# Case Study: A Minibinder Against Bacterial Ribosomal Protein uS8

The target is the bacterial small ribosomal subunit protein uS8, and the binder is a minibinder of 79 residues.

Target sequence: MSVTDPIADLLTRIRNAYGAMHSTVTVSPSRMREALLHILDEEGYISGFSKDGDNIVVDLKYHENKAVVAGLKRVSKPGRRIYVGVKSIPSVQNGLGICILSTSRGILEGKKAAEIGVGGELLCEIW

Starting binder sequence: GEEGEEYGEFKSAEEMYEKAKKLLEEGKMSEGLVENRLYSFFRKQNPDKSEEELEEEFAEERERFREFLKELREEKAAQ

This is the structural model for those sequences.
Amino acid sequence: MSVTDPIADLLTRIRNAYGAMHSTVTVSPSRMREALLHILDEEGYISGFSKDGDNIVVDLKYHENKAVVAGLKRVSKPGRRIYVGVKSIPSVQNGLGICILSTSRGILEGKKAAEIGVGGELLCEIW
Amino acid sequence: GEEGEEYGEFKSAEEMYEKAKKLLEEGKMSEGLVENRLYSFFRKQNPDKSEEELEEEFAEERERFREFLKELREEKAAQ
Repeated sequence: MSVTDPIADLLTRIRNAYGAMHSTVTVSPSRMREALLHILDEEGYISGFSKDGDNIVVDLKYHENKAVVAGLKRVSKPGRRIYVGVKSIPSVQNGLGICILSTSRGILEGKKAAEIGVGGELLCEIW
Repeated sequence: GEEGEEYGEFKSAEEMYEKAKKLLEEGKMSEGLVENRLYSFFRKQNPDKSEEELEEEFAEERERFREFLKELREEKAAQ
């Protein structure tokens, strides 16, 4: 089974699991989902993820019984893609959040994309 | 420095507290994430130190952050 927007699906599943105070959420694997999860892990939004059979199990992160993730926003969508140049990469929540871009150098967090001087498709924002 | 040299980076912990205050009051940012960002800033300022040394030295900053949060909650409760 395929979904029209795998990124939106991943973000929605994470958002719903945090809202329910679950310790994990199970998602379908894809290169894009794994790339996003790697960045979420590196940036401290999740505790990690691992493969379990034909699925990925995402370990959700809490601090003093509150979700570390406060919000997630899908920006670029299959029906309306949003591209930004290096100088137009947004600062999310006063620089405390992140955005994630699809670039010629791969899927990158916004600050890293700016450091290497590439823009791309603005996939999502997390805070 | 260059206009883009410090993109998305903070110059001090005080700047980070200032920029986080309204977001924390409005529930638009978690306390846990702000602490993670403070630690990342501390690590970047001390590139020659081990993770063990950083954790030990960050304890003082963690306490300052805890006091900041306490004052924020007390200020809100007095409204």

Every structure and every binding effect described here was computed; none was measured.

1. The first candidate carried F10P, A20Q, N36D and R37K. Making these mutations together sent predicted binding to the target down by a wide margin. In the starting design, the binder's loop residue Phe10 lay against target Gly95 and Leu96. Arg37, in the second helix, formed a salt bridge with target Glu43 and side-chain hydrogen bonds to Tyr45 and to the backbones of Glu43 and Leu96. Ala20 (first helix) and Asn36 (second helix) made only light contacts. The model found no reliable placement for the variant, so its new contacts are unknown. Lysine keeps arginine's positive charge but has fewer hydrogen-bonding groups, which may have contributed. The four changes cannot be separated, and the starting design was kept.

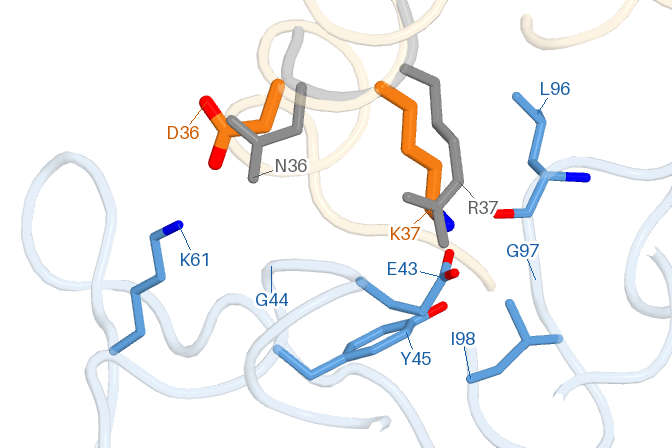
R37K and N36D near target residues Glu43, Gly44, Tyr45, Lys61 and Leu96, with the old side chains gray, the new ones orange and the target blue; the variant is laid onto the earlier pose. Here and below, any dashes link polar atoms that lie close in one sampled model; the description keeps to bonds found in a majority of the models.

2. The next candidate combined F10G, L33V and N36T. For this variant, the predicted strength of binding shrank greatly. Phe10 had covered target Gly95 and Leu96, while Leu33, in the second helix, had rested against Tyr45 and Val68. Asn36 had lightly touched Gly44, Lys61 and Val68. Again the model gave no dependable docked position. Glycine has no side chain to replace the phenyl ring and valine is smaller than leucine, so lost hydrophobic contact is a plausible cause, though no single mutation can be blamed. The working design was unchanged.

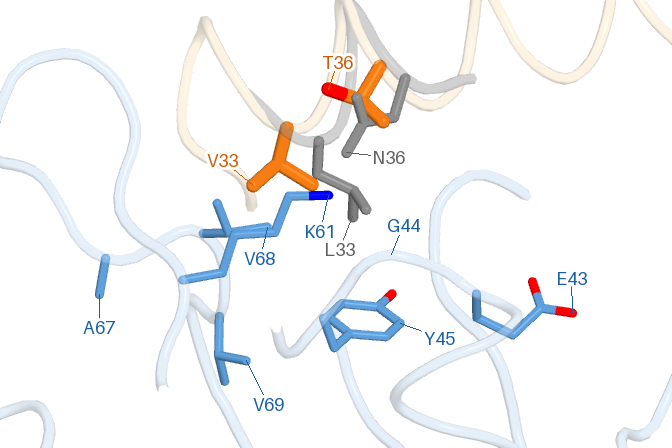
L33V and N36T near target residues Glu43, Gly44, Tyr45, Lys61 and Val68, with the variant laid onto the earlier pose.

3. S40R was tried alone, in the second helix. The variant's predicted binding outperformed that of the working design. Ser40 had no steady contact with the target. Arg40 gained a salt bridge with target Glu43, lay against that residue, and made a side-chain hydrogen bond to the backbone of Glu42. A positive charge beside an acidic residue probably accounts for the gain. S40R was carried forward.

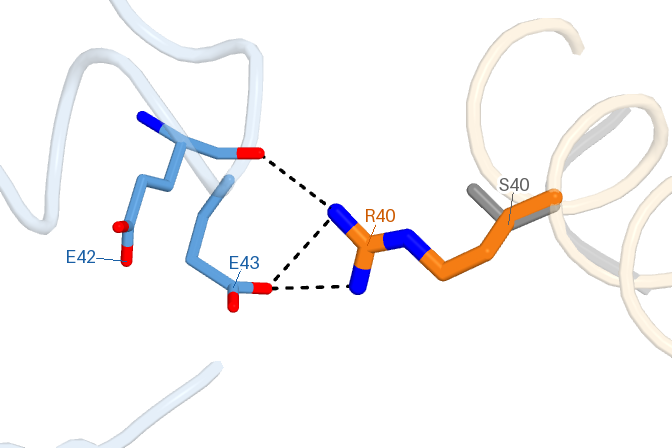
S40R beside target residues Glu42 and Glu43.

4. The next candidate added E6A, Y7N, E15D and M29I. Computationally, the binder carrying them bound favorably compared with the working design. Glu6 (loop) and Glu15 (first helix) had no steady target contact before or after. Tyr7, in the same loop as Glu6, had lain across target Ile89, Pro90, Ser91, Gly110, Lys111 and Ala114 and hydrogen-bonded to the backbone of Pro90; Asn7 only grazed Ser91. In the loop between the first two helices, Ile29 kept Met29's contacts with Gln93, Leu96 and Trp127. Elsewhere, Met16 reached Leu96 and the backbone of Lys28 hydrogen-bonded to Trp127. The loss at position 7 makes the improvement hard to explain from contacts alone, and no mutation can be credited separately. All four were kept.

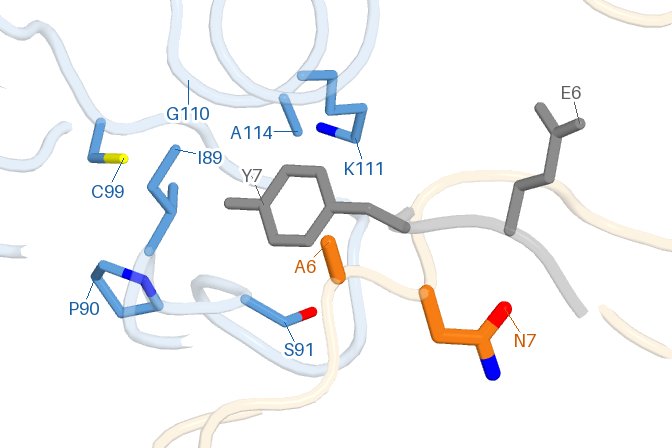
Y7N and E6A near target residues Ile89, Pro90, Ser91, Lys111 and Ala114.

5. F10Q, K19Y and G32Y came next. Making them together sent predicted binding down sharply. Gln10 lost Phe10's contacts with target Gly95 and Leu96. In the first helix, Tyr19 still touched Asn94 but lost the hydrogen bond made by Lys19's backbone. In the second helix, Tyr32 gained a hydrogen bond to Lys61 and contacts with His63 and Val68, where Gly32 had made only slight ones. These gains did not rescue the candidate, perhaps because polar glutamine is a poor substitute for an aromatic ring. The group was dropped.

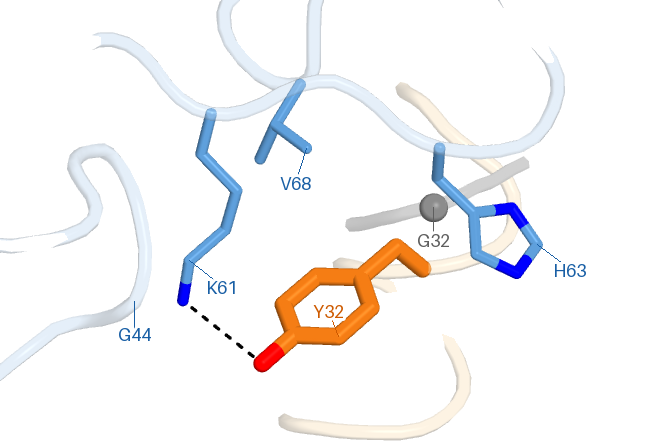
G32Y near target residues Gly44, Lys61, His63 and Val68.

6. The following candidate carried E2G, I29M and S30L. For this variant, the predicted strength of binding shrank greatly. Glu2, in the opening loop, had no steady target contact. Ile29 had touched target Gln93, Leu96 and Trp127, and its loop neighbor Ser30 had made a side-chain hydrogen bond to the backbone of Val68. No trustworthy pose emerged. Leucine's side chain cannot form that hydrogen bond, a possible factor, but the three effects remain entangled. The working design stood.

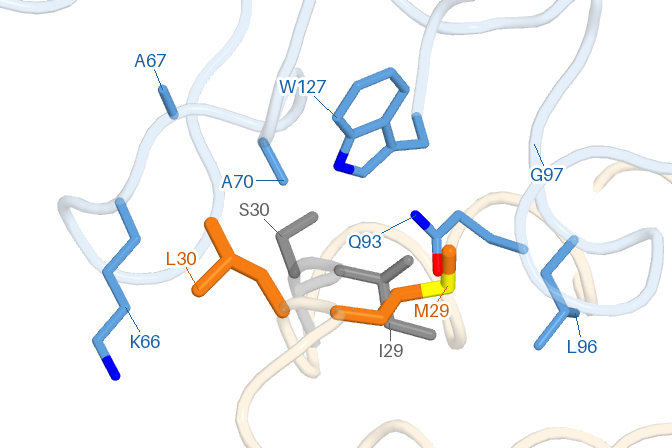
I29M and S30L near target residues Ala67, Ala70, Gln93, Leu96 and Trp127, with the variant laid onto the earlier pose.

7. G1L, E35T and R40K were tested together. The variant's predicted binding fell far below that of the working design. Residue 1, in the opening loop, touched nothing on the target in either form. In the second helix, Thr35 lost Glu35's hydrogen bond to target His63. Lys40 kept the salt bridge with Glu43 but lost Arg40's hydrogen bonds to the backbones of Glu42 and Glu43. Weaker polar contact may explain part of the fall, although Leu33 and Asn36 gained contacts. None of the three was retained.

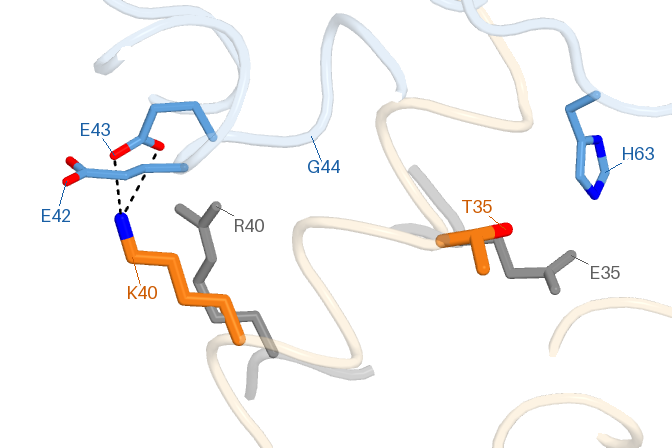
R40K and E35T near target residues Glu42, Glu43, Gly44 and His63.

8. R43K was a single mutation in the second helix. Computationally, the binder carrying it bound comparably to the working design. Neither Arg43 nor Lys43 had a steady target contact, and both are positively charged, which fits the lack of effect. The mutation was not carried forward.

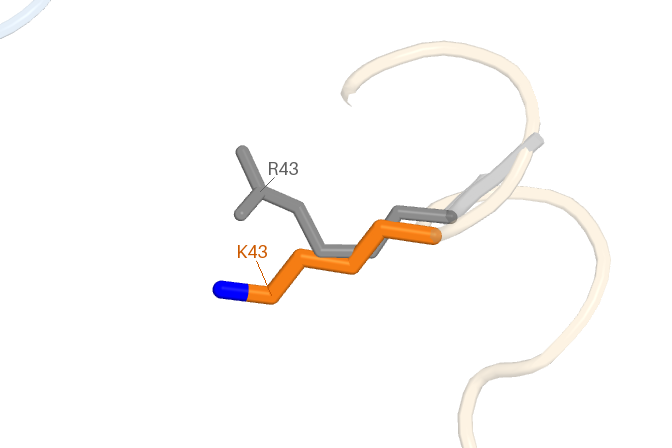
R43K, with no target residue close enough to be drawn.

9. G1S changed the first residue of the binder's opening loop. With it, predicted binding to the target stayed put. Neither glycine nor serine touched the target, so a small change there had little to alter. The working design kept Gly1.

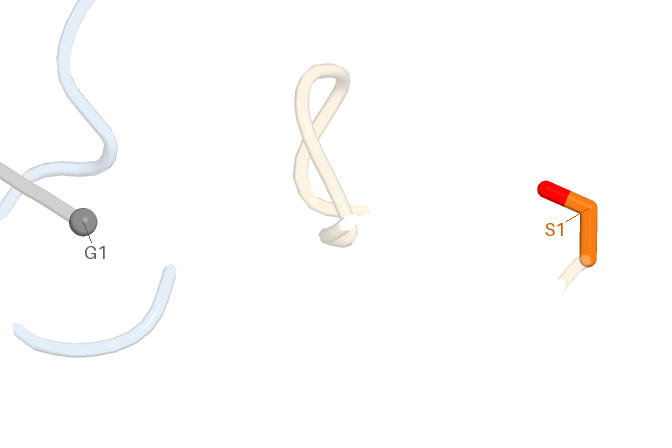
G1S, with the old binder laid onto the new pose and no target residue close enough to be drawn.

10. The next candidate joined A6M, K28L and E31F. For this variant, the predicted strength of binding shrank. Residue 6, in the opening loop, remained free of the target. Leu28, in the loop between the first two helices, preserved the backbone hydrogen bond to target Trp127. At the start of the second helix, Glu31 had sat near Glu64, a like charge; Phe31 instead lightly touched His63. Removing that repulsion did not bring a gain, and the contacts do not reveal why the group was worse. It was set aside.

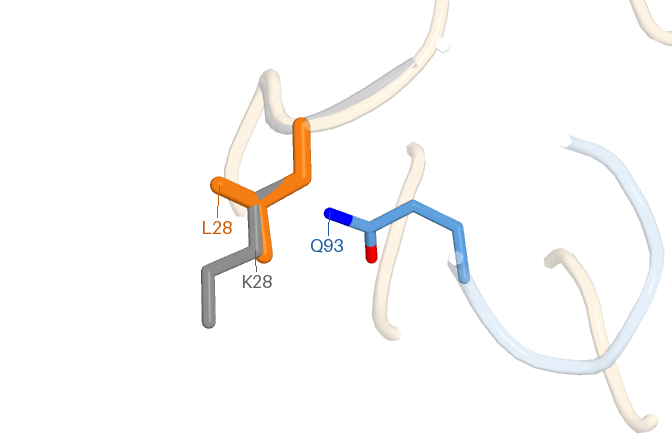
K28L near target residue Gln93.

11. A20D, L23I and I29V were introduced together. The variant's predicted binding greatly underperformed that of the working design. Ala20, in the first helix, had brushed target Leu96. Leu23, farther along that helix, had lain against Gln93 and Asn94, while Ile29 had contacted Gln93, Leu96 and Trp127. The variant's pose could not be trusted. A charged aspartate near hydrophobic Leu96 is one possible problem, but the test does not isolate it. All three were rejected.

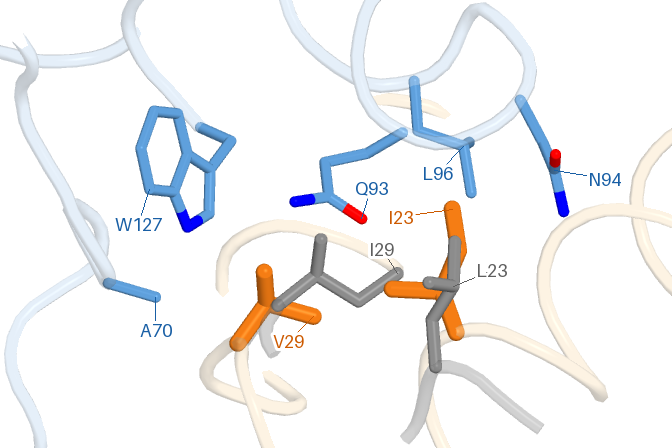
I29V and L23I near target residues Ala70, Gln93, Asn94, Leu96 and Trp127, with the variant laid onto the earlier pose.

12. L23W was made alone in the first helix. Computationally, the binder carrying it bound very unfavorably compared with the working design. Trp23 still touched target Gln93 and Asn94, but Ile29 lost its contacts with Gln93 and Trp127. Tryptophan is much larger than leucine and may have disturbed the neighboring fit. New contacts by Leu33 and Arg66 did not compensate. Leu23 stayed.

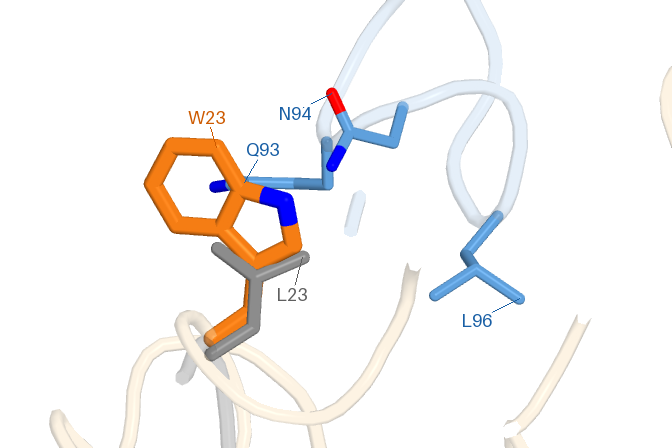
L23W near target residues Gln93, Asn94 and Leu96.

13. G1P, L23M, I29V and L33F formed the next group. Making them together sent predicted binding down by a large margin. Residue 1 had no target contact to lose. Leu23 had met Gln93 and Asn94, Ile29 had met Gln93, Leu96 and Trp127, and Leu33 had rested on Tyr45. The model again offered no reliable pose. Altered side-chain size at three contact positions may have spoiled the fit, but their separate effects are unknown. The working design was retained.

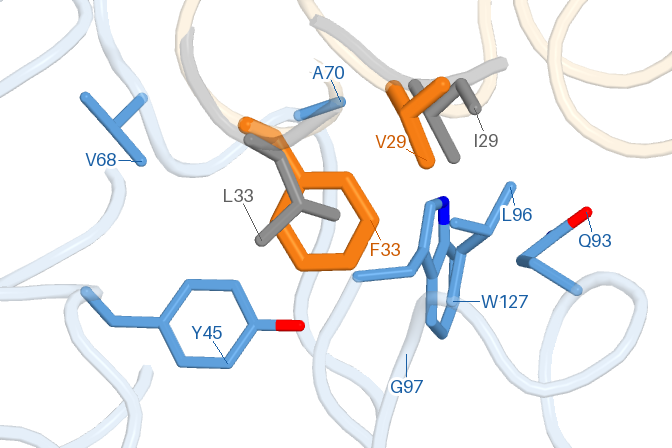
L33F and I29V near target residues Tyr45, Val68, Gln93, Leu96 and Trp127, with the variant laid onto the earlier pose.

14. R37P replaced an arginine within the second helix. For this variant, the predicted strength of binding shrank greatly. Arg37 had supplied the salt bridge with Glu43 and hydrogen bonds to Tyr45 and to the backbones of Glu43 and Leu96. Proline has no charge and tends to disrupt helices, so both effects may have mattered. With no dependable pose, they could not be told apart. Arg37 was kept.

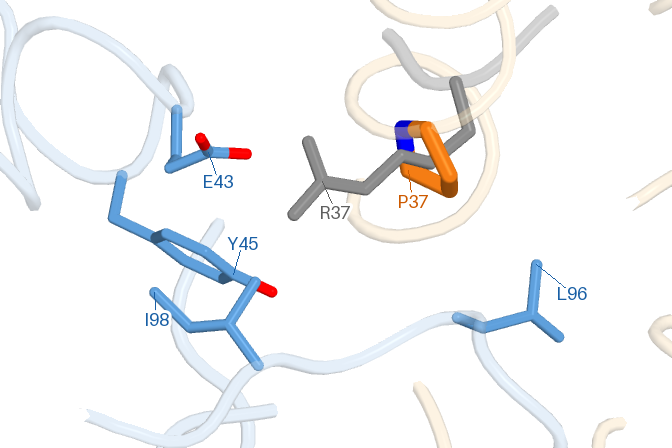
R37P near target residues Glu43, Tyr45, Leu96 and Ile98, the last drawn for context.

15. S30G was tested alone in the loop between the first two helices. The variant's predicted binding underperformed that of the working design. Ser30's side chain had hydrogen-bonded to the backbone of target Val68 and touched that residue. Gly30 only skimmed Ala70. Losing the hydroxyl group probably contributed. Ser30 remained.

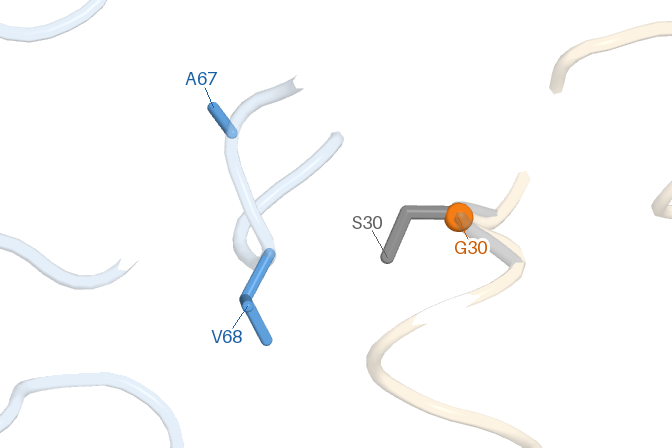
S30G near target residues Ala67 and Val68.

16. K19R, L33A, N36S and R40F were combined. Computationally, the binder carrying them bound far less favorably than the working design. In the first helix, Arg19 still engaged Asn94. In the second, Ala33 reduced the contact with Tyr45 to a light touch, and Ser36 gained hydrogen bonds to Lys61 and the backbone of Gly44. Phe40 stayed against Glu43 but lost Arg40's salt bridge, a likely cost because phenylalanine is uncharged. Contacts by Met16, Leu23 and Ile29 also thinned. The group was discarded.

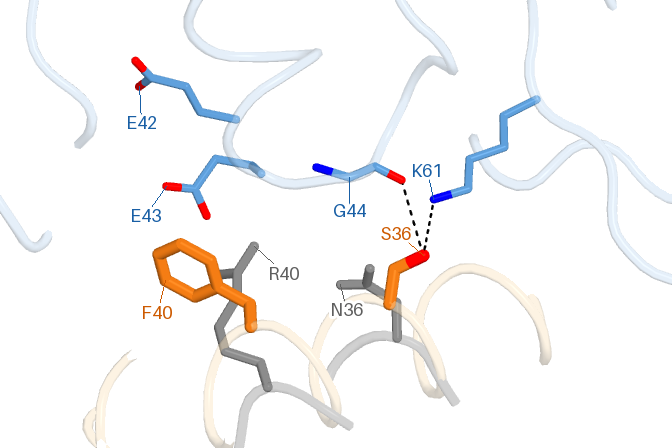
R40F and N36S near target residues Glu42, Glu43, Gly44 and Lys61.

17. The next candidate combined G1S, M16I and R43K. With all three, predicted binding to the target went up. Residues 1 and 43 still had no steady target contact. In the first helix, Ile16 touched Leu96 more lightly than Met16 had. Arg40 kept its salt bridge with Glu43 but lost its backbone-directed hydrogen bonds. The contacts therefore do not explain the improvement. G1S and R43K had each been neutral alone, which points toward M16I or a combined effect, but M16I was never isolated. All three were carried forward.

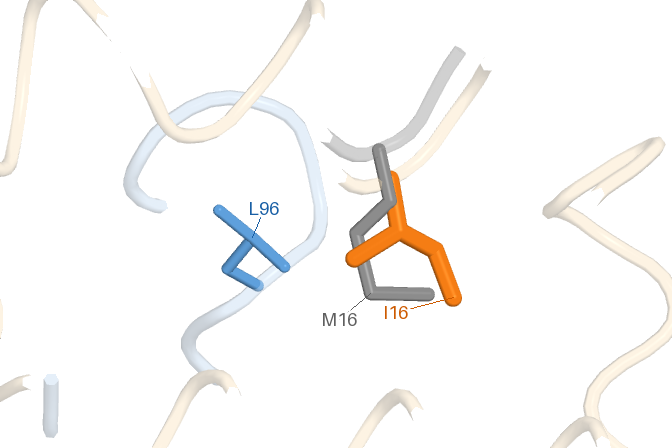
M16I near target residue Leu96.

18. E3G altered the binder's opening loop. For this variant, the predicted strength of binding persisted at about the same level. Neither Glu3 nor Gly3 had a steady target contact, consistent with a position that matters little. The working design kept Glu3.

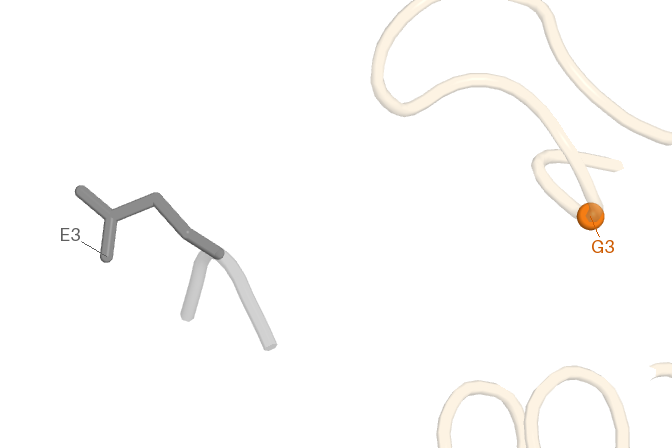
E3G, with the old binder laid onto the new pose and no target residue close enough to be drawn.

The best design overall was the candidate with G1S, M16I and R43K, built on the earlier S40R, E6A, Y7N, E15D and M29I. Its predicted binding was far better than the starting design's.

Final binder sequence: SEEGEANGEFKSAEDIYEKAKKLLEEGKISEGLVENRLYRFFKKQNPDKSEEELEEEFAEERERFREFLKELREEKAAQ

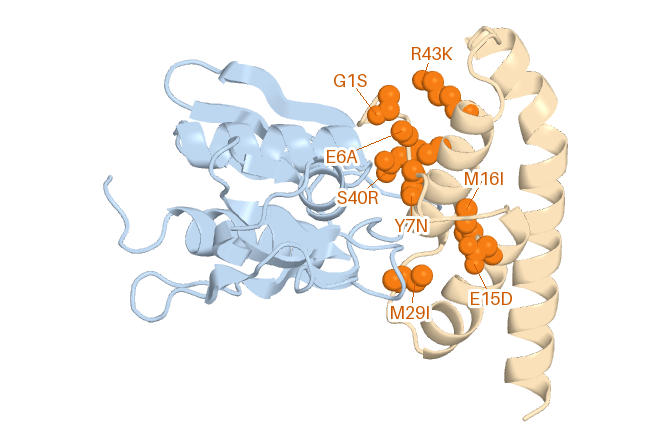
The whole final complex, with the target pale blue, the binder pale orange and the side chains that differ from the start shown as orange spheres.

**What this target wants from a binder**

The predictions favor a positively charged second helix facing target Glu43. Arginine suits position 40: S40R helped alone, while lysine and phenylalanine there appeared only in losing groups. Arg37 also appears important, since R37P alone was very damaging and R37K failed in company.

Around target Gln93, Asn94, Leu96 and Trp127, the predictions favor fitted hydrophobic side chains: leucine at 23 and isoleucine at 29. L23W was harmful alone; the other replacements at these two positions were tested only in groups. Phe10, against Gly95 and Leu96, and Leu33, against Tyr45, also look worth keeping, with the same reservation. Ser30 suits the backbone of Val68, and its loss in S30G was costly.

Positions 1, 3 and 43 tolerated the single changes tried. The predictions advise against proline at position 37, oversized tryptophan at 23 and glycine at 30. They also caution against counting contacts alone: some improved designs had fewer of them, and some poor ones gained new ones.